The starting design is a 117-residue nanobody modelled against a phage baseplate plug family protein from Arcobacteraceae. All structures and outcomes here are computed rather than measured, with binding judged from the predicted interface.

Target sequence: MIKIPIEADPNQSFPVPFENDLIYISLKYKFSGWYMDIKYGDKARNGIRLCSRVLLLKGLNLPFEIIIDDKGLELDPFSLNCFSDGLFDFNIFEREDMEDIRGYDVR

Starting nanobody: QVQLQESGGGLVQPGGSLRLSCAASGSSIRINTVGWYRQAPGKQREPVAISRLLSSPDYAEPVKGRFTISRDNAQNKVYLQMNSLKPEDTAVYYCWLERFIRGPESWGQGTQVTVSS

Predicted complex (target, then binder):
Amino acid sequence: MIKIPIEADPNQSFPVPFENDLIYISLKYKFSGWYMDIKYGDKARNGIRLCSRVLLLKGLNLPFEIIIDDKGLELDPFSLNCFSDGLFDFNIFEREDMEDIRGYDVR
Amino acid sequence: QVQLQESGGGLVQPGGSLRLSCAASGSSIRINTVGWYRQAPGKQREPVAISRLLSSPDYAEPVKGRFTISRDNAQNKVYLQMNSLKPEDTAVYYCWLERFIRGPESWGQGTQVTVSS
């Protein structure tokens, strides 16, 4: 699992090395929250609203997942500074984590 | 469904120690938030120790330095080591699990801890 520090910048893009390629992430802060575009290899999804404790990349069949940790707040990311203030964590869960994530109600 | 089963409660003298154990089934504890709550007679249930993924445990102020939460992910168990026990620690202790992914939280049945001479 990789925690990505998110700055208080309403428009940011960055690569994350993963296996033999790069995860391209673009983040925007707009009126009601944070939004993500993501690309890895041939797969992409745009306009993902960042919500806490949900599978943001569900259905893409990627070897990783992104899940926002609200640290018990029971809120979705709500301000420009909420990540940089440490209220929420942006986490990339890797291949070794995926069984625990996808099987959690059946184990 | 997640099921939580506590054990290790009992009667102990002041200054003594106990180790509570919680066995989880139906879900892995590895990525989930787990912890211990307690409820003394006539009081509301209160958090005691909370272990979150990739964070230092949080402890209620009265137990800091005396209690230690730990995990065994391979056995799917959570522990509470309670040292330097005081009469005010007397309560029913509950194991608790909150899924990392949104879903219902889970509670154990509780185990009684009594600290008295």

Numbering runs sequentially along each chain, with no antibody scheme. In CDR1, R30 forms salt bridges with the target's helical D97 and D100, and I31 rests against target D100 and I101. In CDR2, L53 and L54 cover target M1, with L53 also reaching F93.

In CDR3, F100 lies on target I67, D69 and F93, and the binder's I101 on target L55, I67 and Y104. R99 leans on target Y104, and E98 pairs with target R53. R102 hydrogen-bonds to the backbone of target S52 and R53 and forms a salt bridge with D76. Each mutant is compared with the baseline, the best design up to that point.

Following S28L, L54N and I101V, the complex shows impaired predicted binding. The binder's S28 only grazes target D100, but its L54 covers target M1 and its I101 fills a hydrophobic patch. A polar asparagine and a shorter valine may weaken that cover, though the mutant has no reliable pose in which to check.

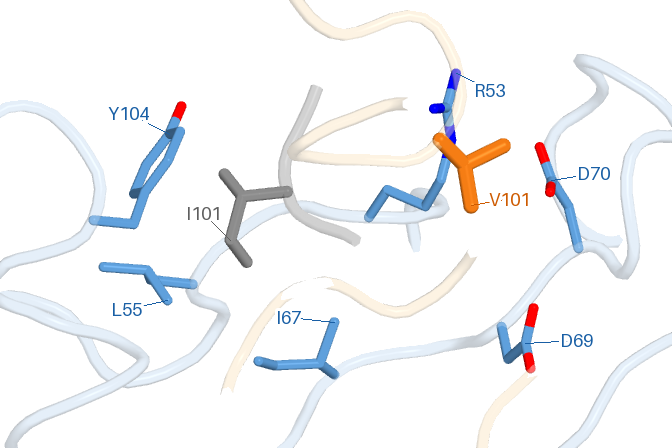
I101V laid onto the baseline pose near target L55, I67 and Y104, with the old side chain gray, the new one orange and target residues blue. Here and below, any dashes link polar atoms that lie close in one sampled model; the description keeps to bonds found in a majority of the models.

The predicted effect of R30I and R102Y on binding is detrimental, and the model cannot place the mutant with confidence. Both arginines pair with target aspartates in the baseline, R30 with D97 and D100 and R102 with D76. Neither replacement can form a salt bridge, and their separate costs are unknown.

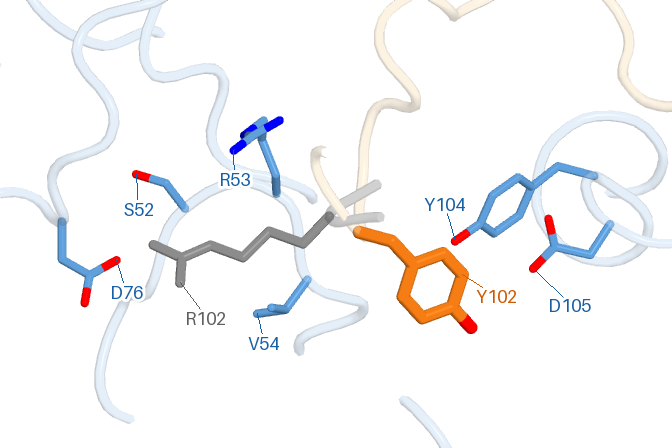
R102Y laid onto the baseline pose near target S52, R53 and D76.

Introduced together, S27A, R30S and F100H are a predicted setback for binding, leaving the docking uncertain. S27 has little contact to lose, only brushing target Y104. More plausibly, serine cannot replace the charge of R30 at the acidic helix, or histidine is too polar for target I67 and F93.

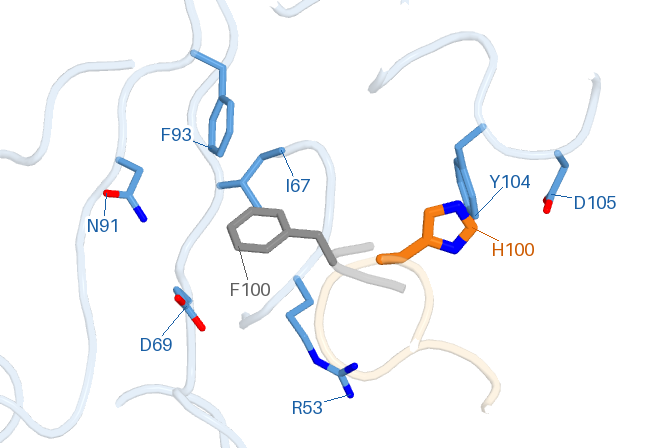
F100H laid onto the baseline pose near target I67, D69 and F93.

The modelled grip of the S28K, R30S, R99N mutant loosens, and no dependable pose emerges. A lysine near target D100 evidently does not make up for the other mutations. These remove the salt bridges of R30 and shorten the side chain that lies along target Y104.

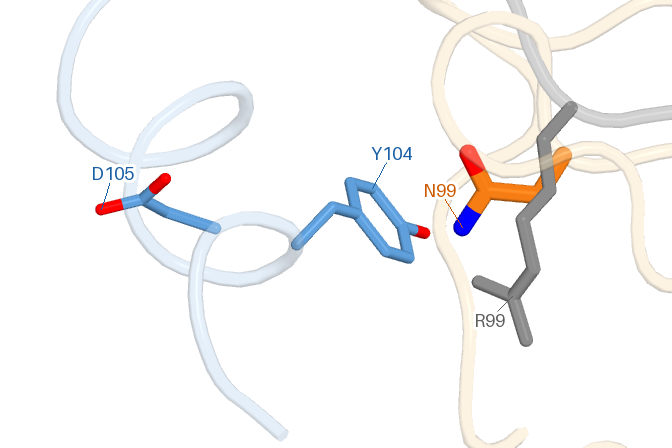
R99N beside target Y104 and D105.

S27W, R52Q and F100Y are predicted to leave the binder less able to bind. The binder's S27 and R52 sit at the rim, just reaching target Y104 and K71/G72 respectively, while F100 lies over target I67 and F93. Added bulk at 27 or a hydroxyl at 100 might be awkward, but the pose is too uncertain to tell.

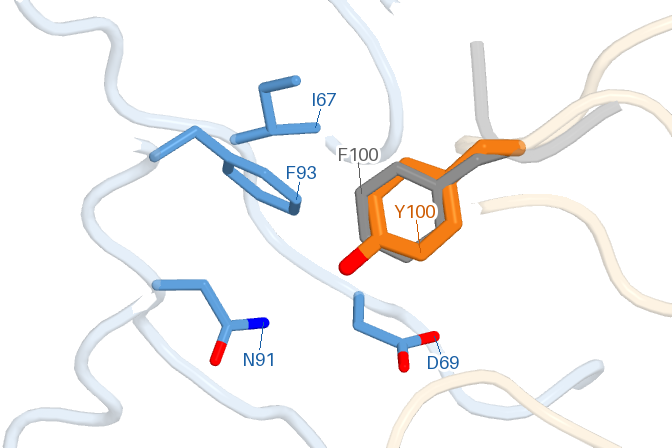
F100Y laid onto the baseline pose near target I67, D69, N91 and F93.

Following S27R and L54F, predicted binding is impaired and the binder has no settled placement. Position 27 gains a long, charged side chain near target Y104, while position 54 stays hydrophobic beside target M1. The baseline contacts do not explain the loss, and neither mutation can be singled out.

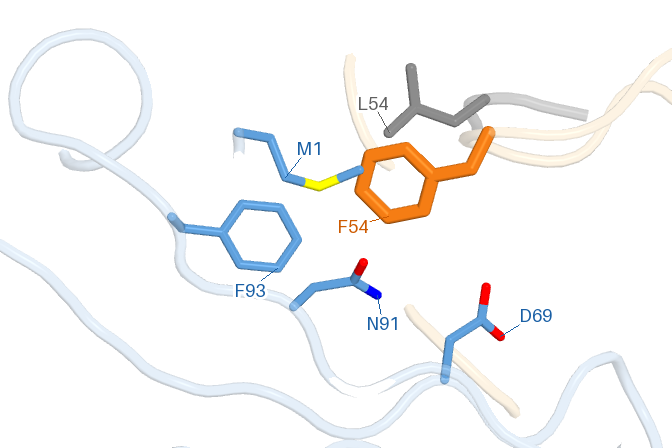
L54F laid onto the baseline pose near target M1, N91 and F93.

The computed effect of G26L, R52G and R102D on binding is detrimental, with no trustworthy complex to inspect. G26 and R52 make little or no contact in the baseline. R102D is the likeliest cause, since it offers an acid to target D76 where there was a salt bridge, and the two would tend to repel.

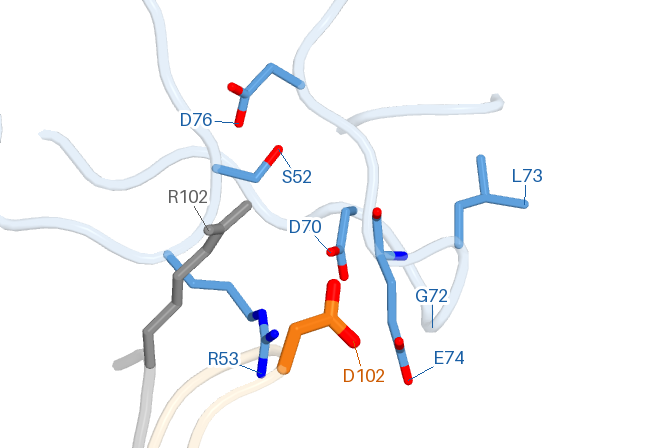
R102D laid onto the baseline pose near target S52, R53, E74 and D76.

Introduced into the binder, G26E, R99H and F100L are a large predicted improvement for binding. E26, like the glycine, makes no lasting contact. H99 keeps the backbone hydrogen bond to target R53 and stays against Y104, now bonding to that residue's side chain instead of its backbone. L100 retains target I67 and F93 but no longer presses on D69.

Nearby, the binder's L54 gains contact and a backbone hydrogen bond with target K3. E98 trades its salt bridge with target R53 for packing and moves away from the like-charged E74, while R30 lies less closely against target D100. A smaller residue at 100 may let the loops seat better, though no mutation is isolated. This mutant becomes the baseline.

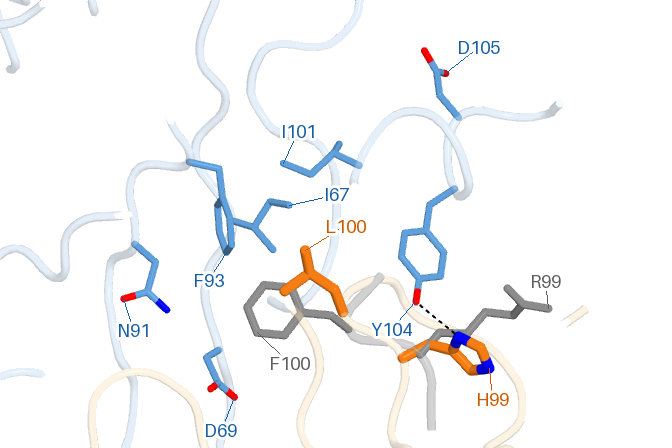
F100L and R99H among target I67, D69, F93 and Y104.

The predicted grip of the N32S, L53H mutant loosens. S32 keeps the hydrogen bond to target Y104, but H53 touches only target M1, where leucine also reached F93. The binder's L54 loses its hold on target K3, and R30 its packing against target D97. This suggests that a nonpolar residue at 53 helps seat the neighbouring loops.

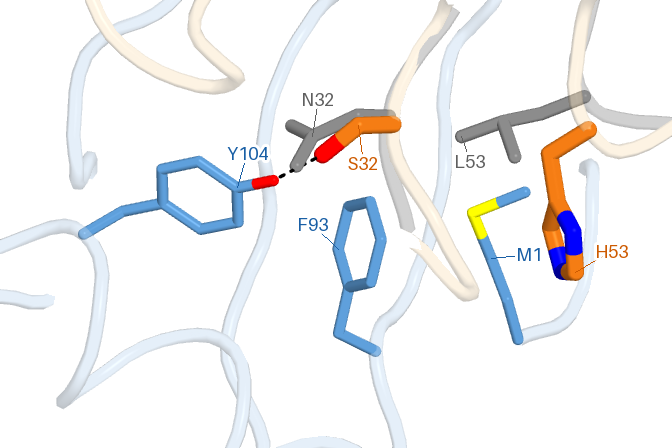
L53H and N32S with target M1, F93 and Y104.

R30K, N32T and L100F are expected to leave the binder far less able to bind, with no reliable pose. Lysine keeps the charge but may not reproduce the bonding of R30 to target D97, D100 and the E96 backbone. Threonine alters the partner of target Y104, and phenylalanine returns bulk over target I67 and F93. Any of these could contribute.

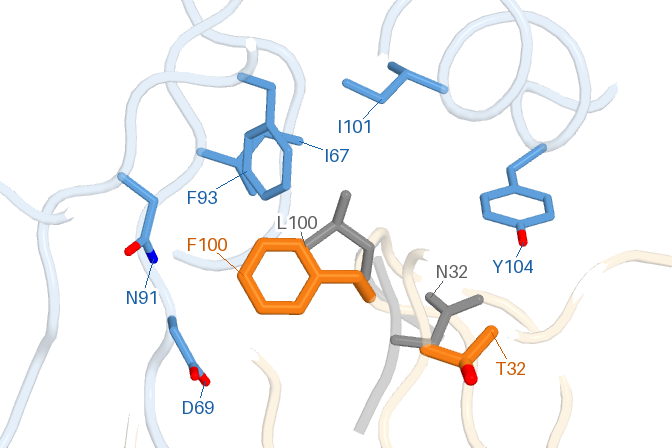
L100F and N32T near target I67, F93 and Y104.

Following S28D, L53I and R102Q, predicted binding is essentially unchanged, and the baseline stays. D28 moves against target D100 despite their like charges, and I53 covers target M1 and F93 as leucine does. Q102 loses the salt bridge to target D76 but keeps the hydrogen bonds to the backbone of target S52 and R53. That salt bridge therefore seems dispensable, at least in this combination.

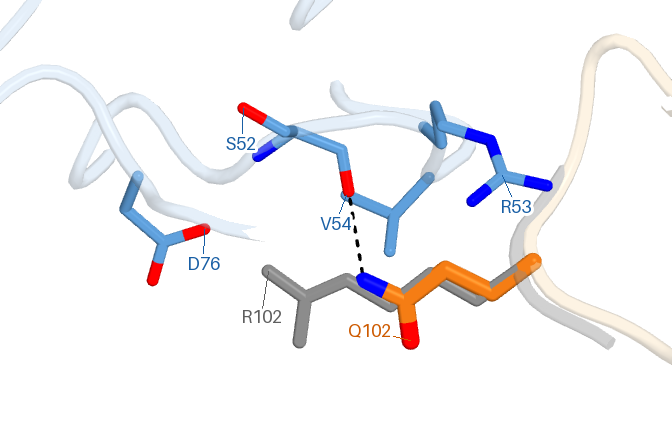
R102Q beside target S52, R53 and D76.

The predicted effect of R52K, E98D and I101H on binding is strongly detrimental, and the docking becomes uncertain. The first two keep their charges but shorten side chains that rest on target K71 and R53 respectively. I101H is the more drastic mutation, putting a polar ring into the hydrophobic patch of target V54, L55, I67 and Y104.

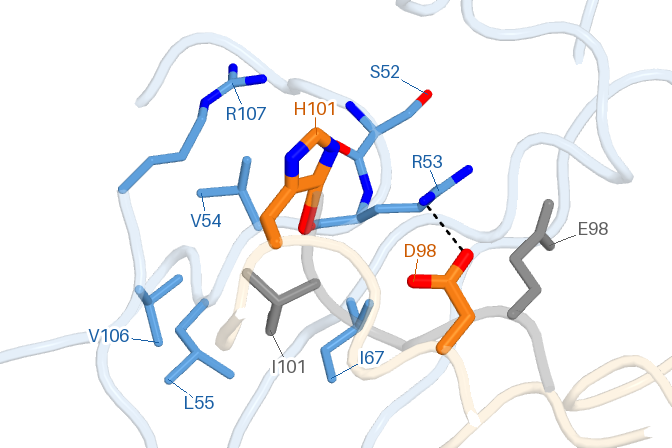
I101H and E98D near target R53, V54, L55 and I67.

Introduced together, L97M, L100H and I101H are a major predicted setback for binding. The binder's L97 has no regular contact, whereas its L100 and I101 together cover target V54, L55, I67, F93 and Y104. No convincing pose is found, probably because histidines suit this largely nonpolar surface poorly.

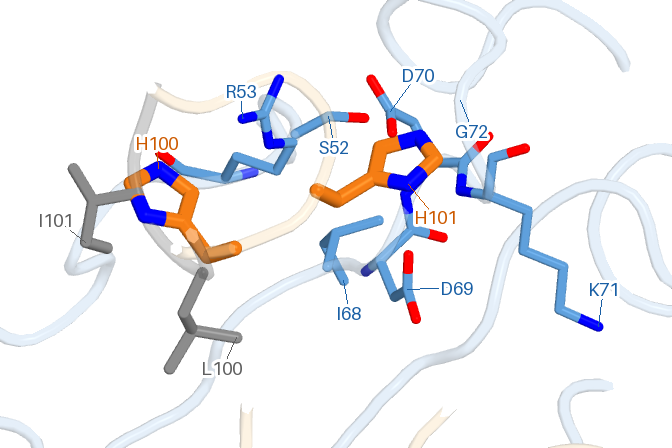
I101H and L100H laid onto the baseline pose near target S52, R53 and D69.

The modelled grip of the E98T, L100E mutant loosens sharply, and its placement is unresolved. Threonine shortens the residue lying against target R53 and removes its charge. Glutamate brings a charge to target I67 and F93, close to the acidic D69, which is likely to be costly.

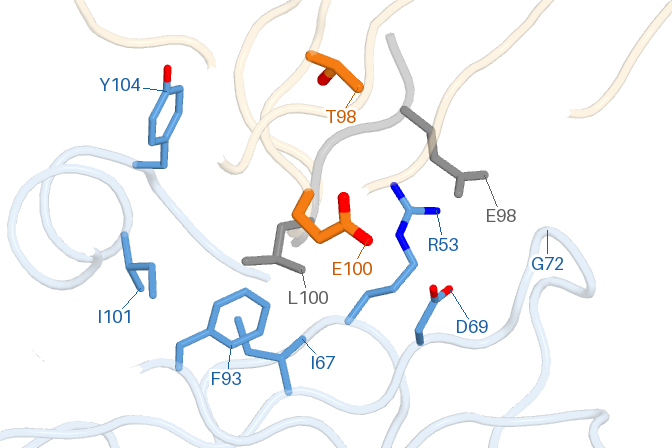
L100E and E98T near target R53, I67, D69 and F93.

S28G, L53F and L100Y are predicted to leave the binder less able to bind. G28 remains peripheral, and F53 still covers target M1 and F93. Y100 keeps target I67 and F93 and adds hydrogen bonds to D69, N91 and the R53 backbone, while E98 regains its salt bridge with target R53.

However, R30 loses its bond to the target E96 backbone and its packing on D97, and L54 loses its backbone bond to target K3. The larger rings may gain contacts locally at the price of shifting the other loops.

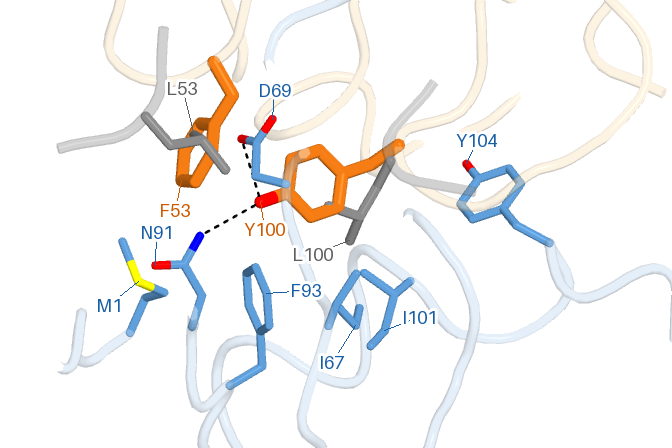
L100Y and L53F with target M1, I67, D69, N91 and F93.

Following S28K, R30S and V34Y, the complex shows severely impaired predicted binding and no dependable pose. Serine gives up the bonds of R30 to the target's acidic helix, and again a lysine at 28 brings no rescue. V34 makes no lasting target contact, so any effect of tyrosine there may be on the loop's own shape.

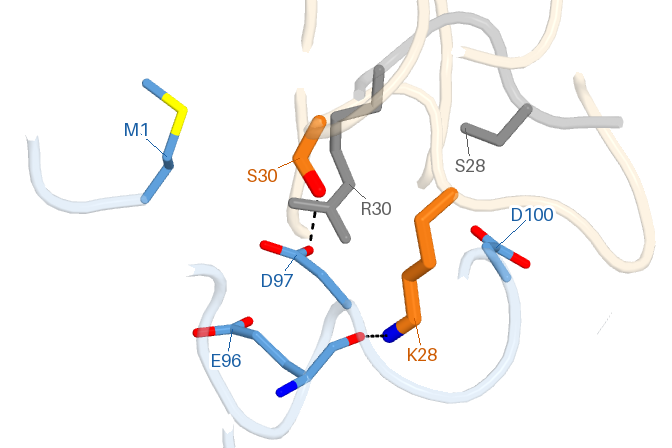
R30S and S28K near target E96, D97 and D100.

The computed effect of S28M and I31R on binding is strongly detrimental, with the binder's position left in doubt. S28 is marginal, but I31 nestles among target F93, D100, I101 and Y104. Although acids are nearby, that site is mostly hydrophobic and probably accommodates a long, charged arginine badly.

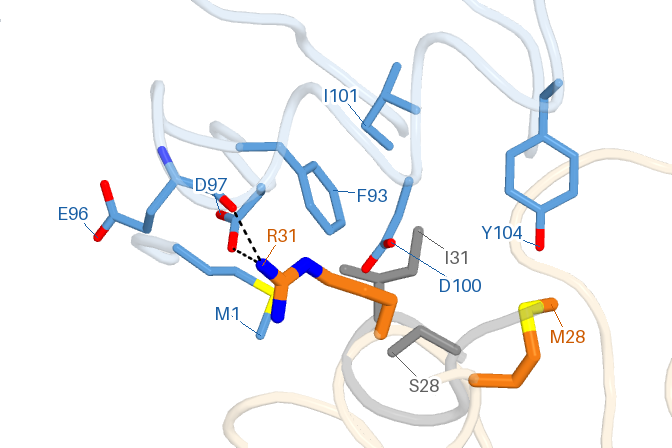
I31R and S28M near target F93, D100, I101 and Y104.

Introduced into the binder, L54S, H99R and L100V are a predicted improvement for binding. S54 gives up the leucine's contact with target M1 and I2, keeps the backbone bond to K3, and adds hydrogen bonds to target D69 and D89. R99 still lies along target Y104 and bonds through the backbone to R53, though it loses the hydrogen bond to Y104 and approaches the like-charged R107.

V100 keeps target I67 and F93 and adds Y104, and the binder's I31 now reaches target D97. The new polar bonds and the compact valine may both help. All three mutations enter the baseline.

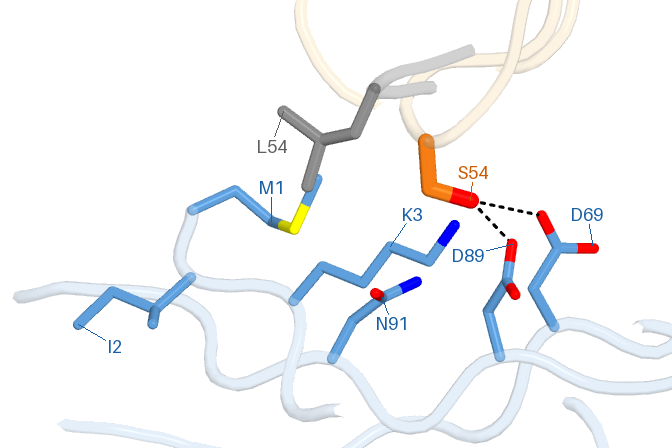
L54S among target M1, K3, D69 and D89.

The predicted grip of the S54F, R99K mutant tightens. F54 exchanges the serine's hydrogen bonds for broad contact with target M1, I2, K3 and N91. K99 keeps the contacts with target R53 and Y104 without sitting close to R107. The binder's I31 gains target M1, while its R52 loses a bond to the target K71 backbone.

Burying more of the target's N-terminus and easing the repulsion are both plausible causes. Phenylalanine at 54 fared worse earlier alongside S27R, so that loss may reflect its partner mutation or the different CDR3. Both mutations are kept.

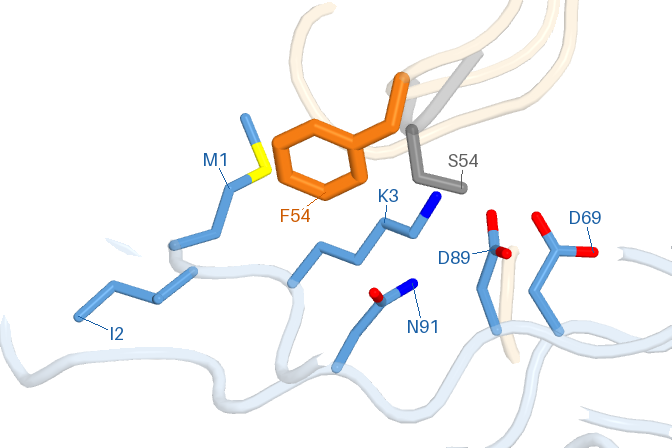
S54F among target M1, I2, K3 and N91.

This mutant is the best overall, with a confidently modelled interface and far better predicted binding than the start. It differs from the starting design by G26E, L54F, R99K and F100V.

Final design: QVQLQESGGGLVQPGGSLRLSCAASESSIRINTVGWYRQAPGKQREPVAISRLFSSPDYAEPVKGRFTISRDNAQNKVYLQMNSLKPEDTAVYYCWLEKVIRGPESWGQGTQVTVSS

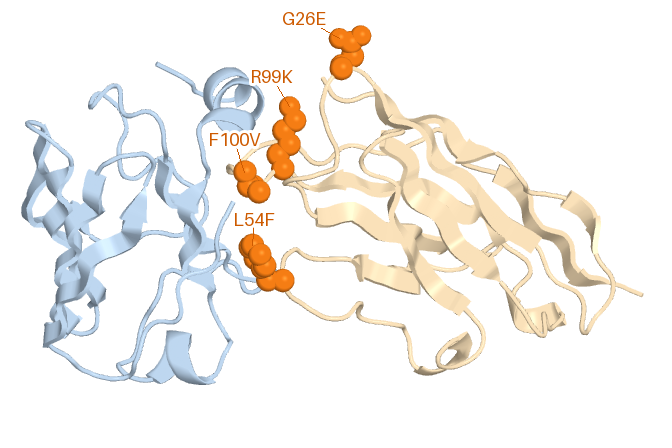
The final complex, with the target pale blue, the binder pale orange and side chains that differ from the start as orange spheres.

The predictions favor a hydrophobic centre with polar contacts around it, though every mutant combines mutations and so each preference is an inference. In CDR3, they favor a compact aliphatic residue at 100, valine or leucine, over target I67 and F93, and isoleucine at 101 against target L55 and Y104. Position 99 accepts lysine, arginine or histidine along target Y104. Position 102 accepts arginine or glutamine, both of which preserve the bonds to the backbone of target S52 and R53, and glutamate at 98 lies against that same R53.

In CDR1, they favor arginine at 30 for the acidic helix, isoleucine at 31 for target F93 and I101, and a hydrogen-bonding asparagine at 32 for target Y104. In CDR2, leucine or isoleucine suits 53, over target M1 and F93. Position 54 can take serine to bond with nearby target aspartates, but the best design uses phenylalanine to cover the target's N-terminus.

The predictions argue against replacing the binder's R30, against charged or polar residues at its positions 31, 53, 100 and 101, against aromatic bulk at 100, and against an acid at 102. They also caution against extra hydrogen bonds in one loop that come at the expense of the others' seating.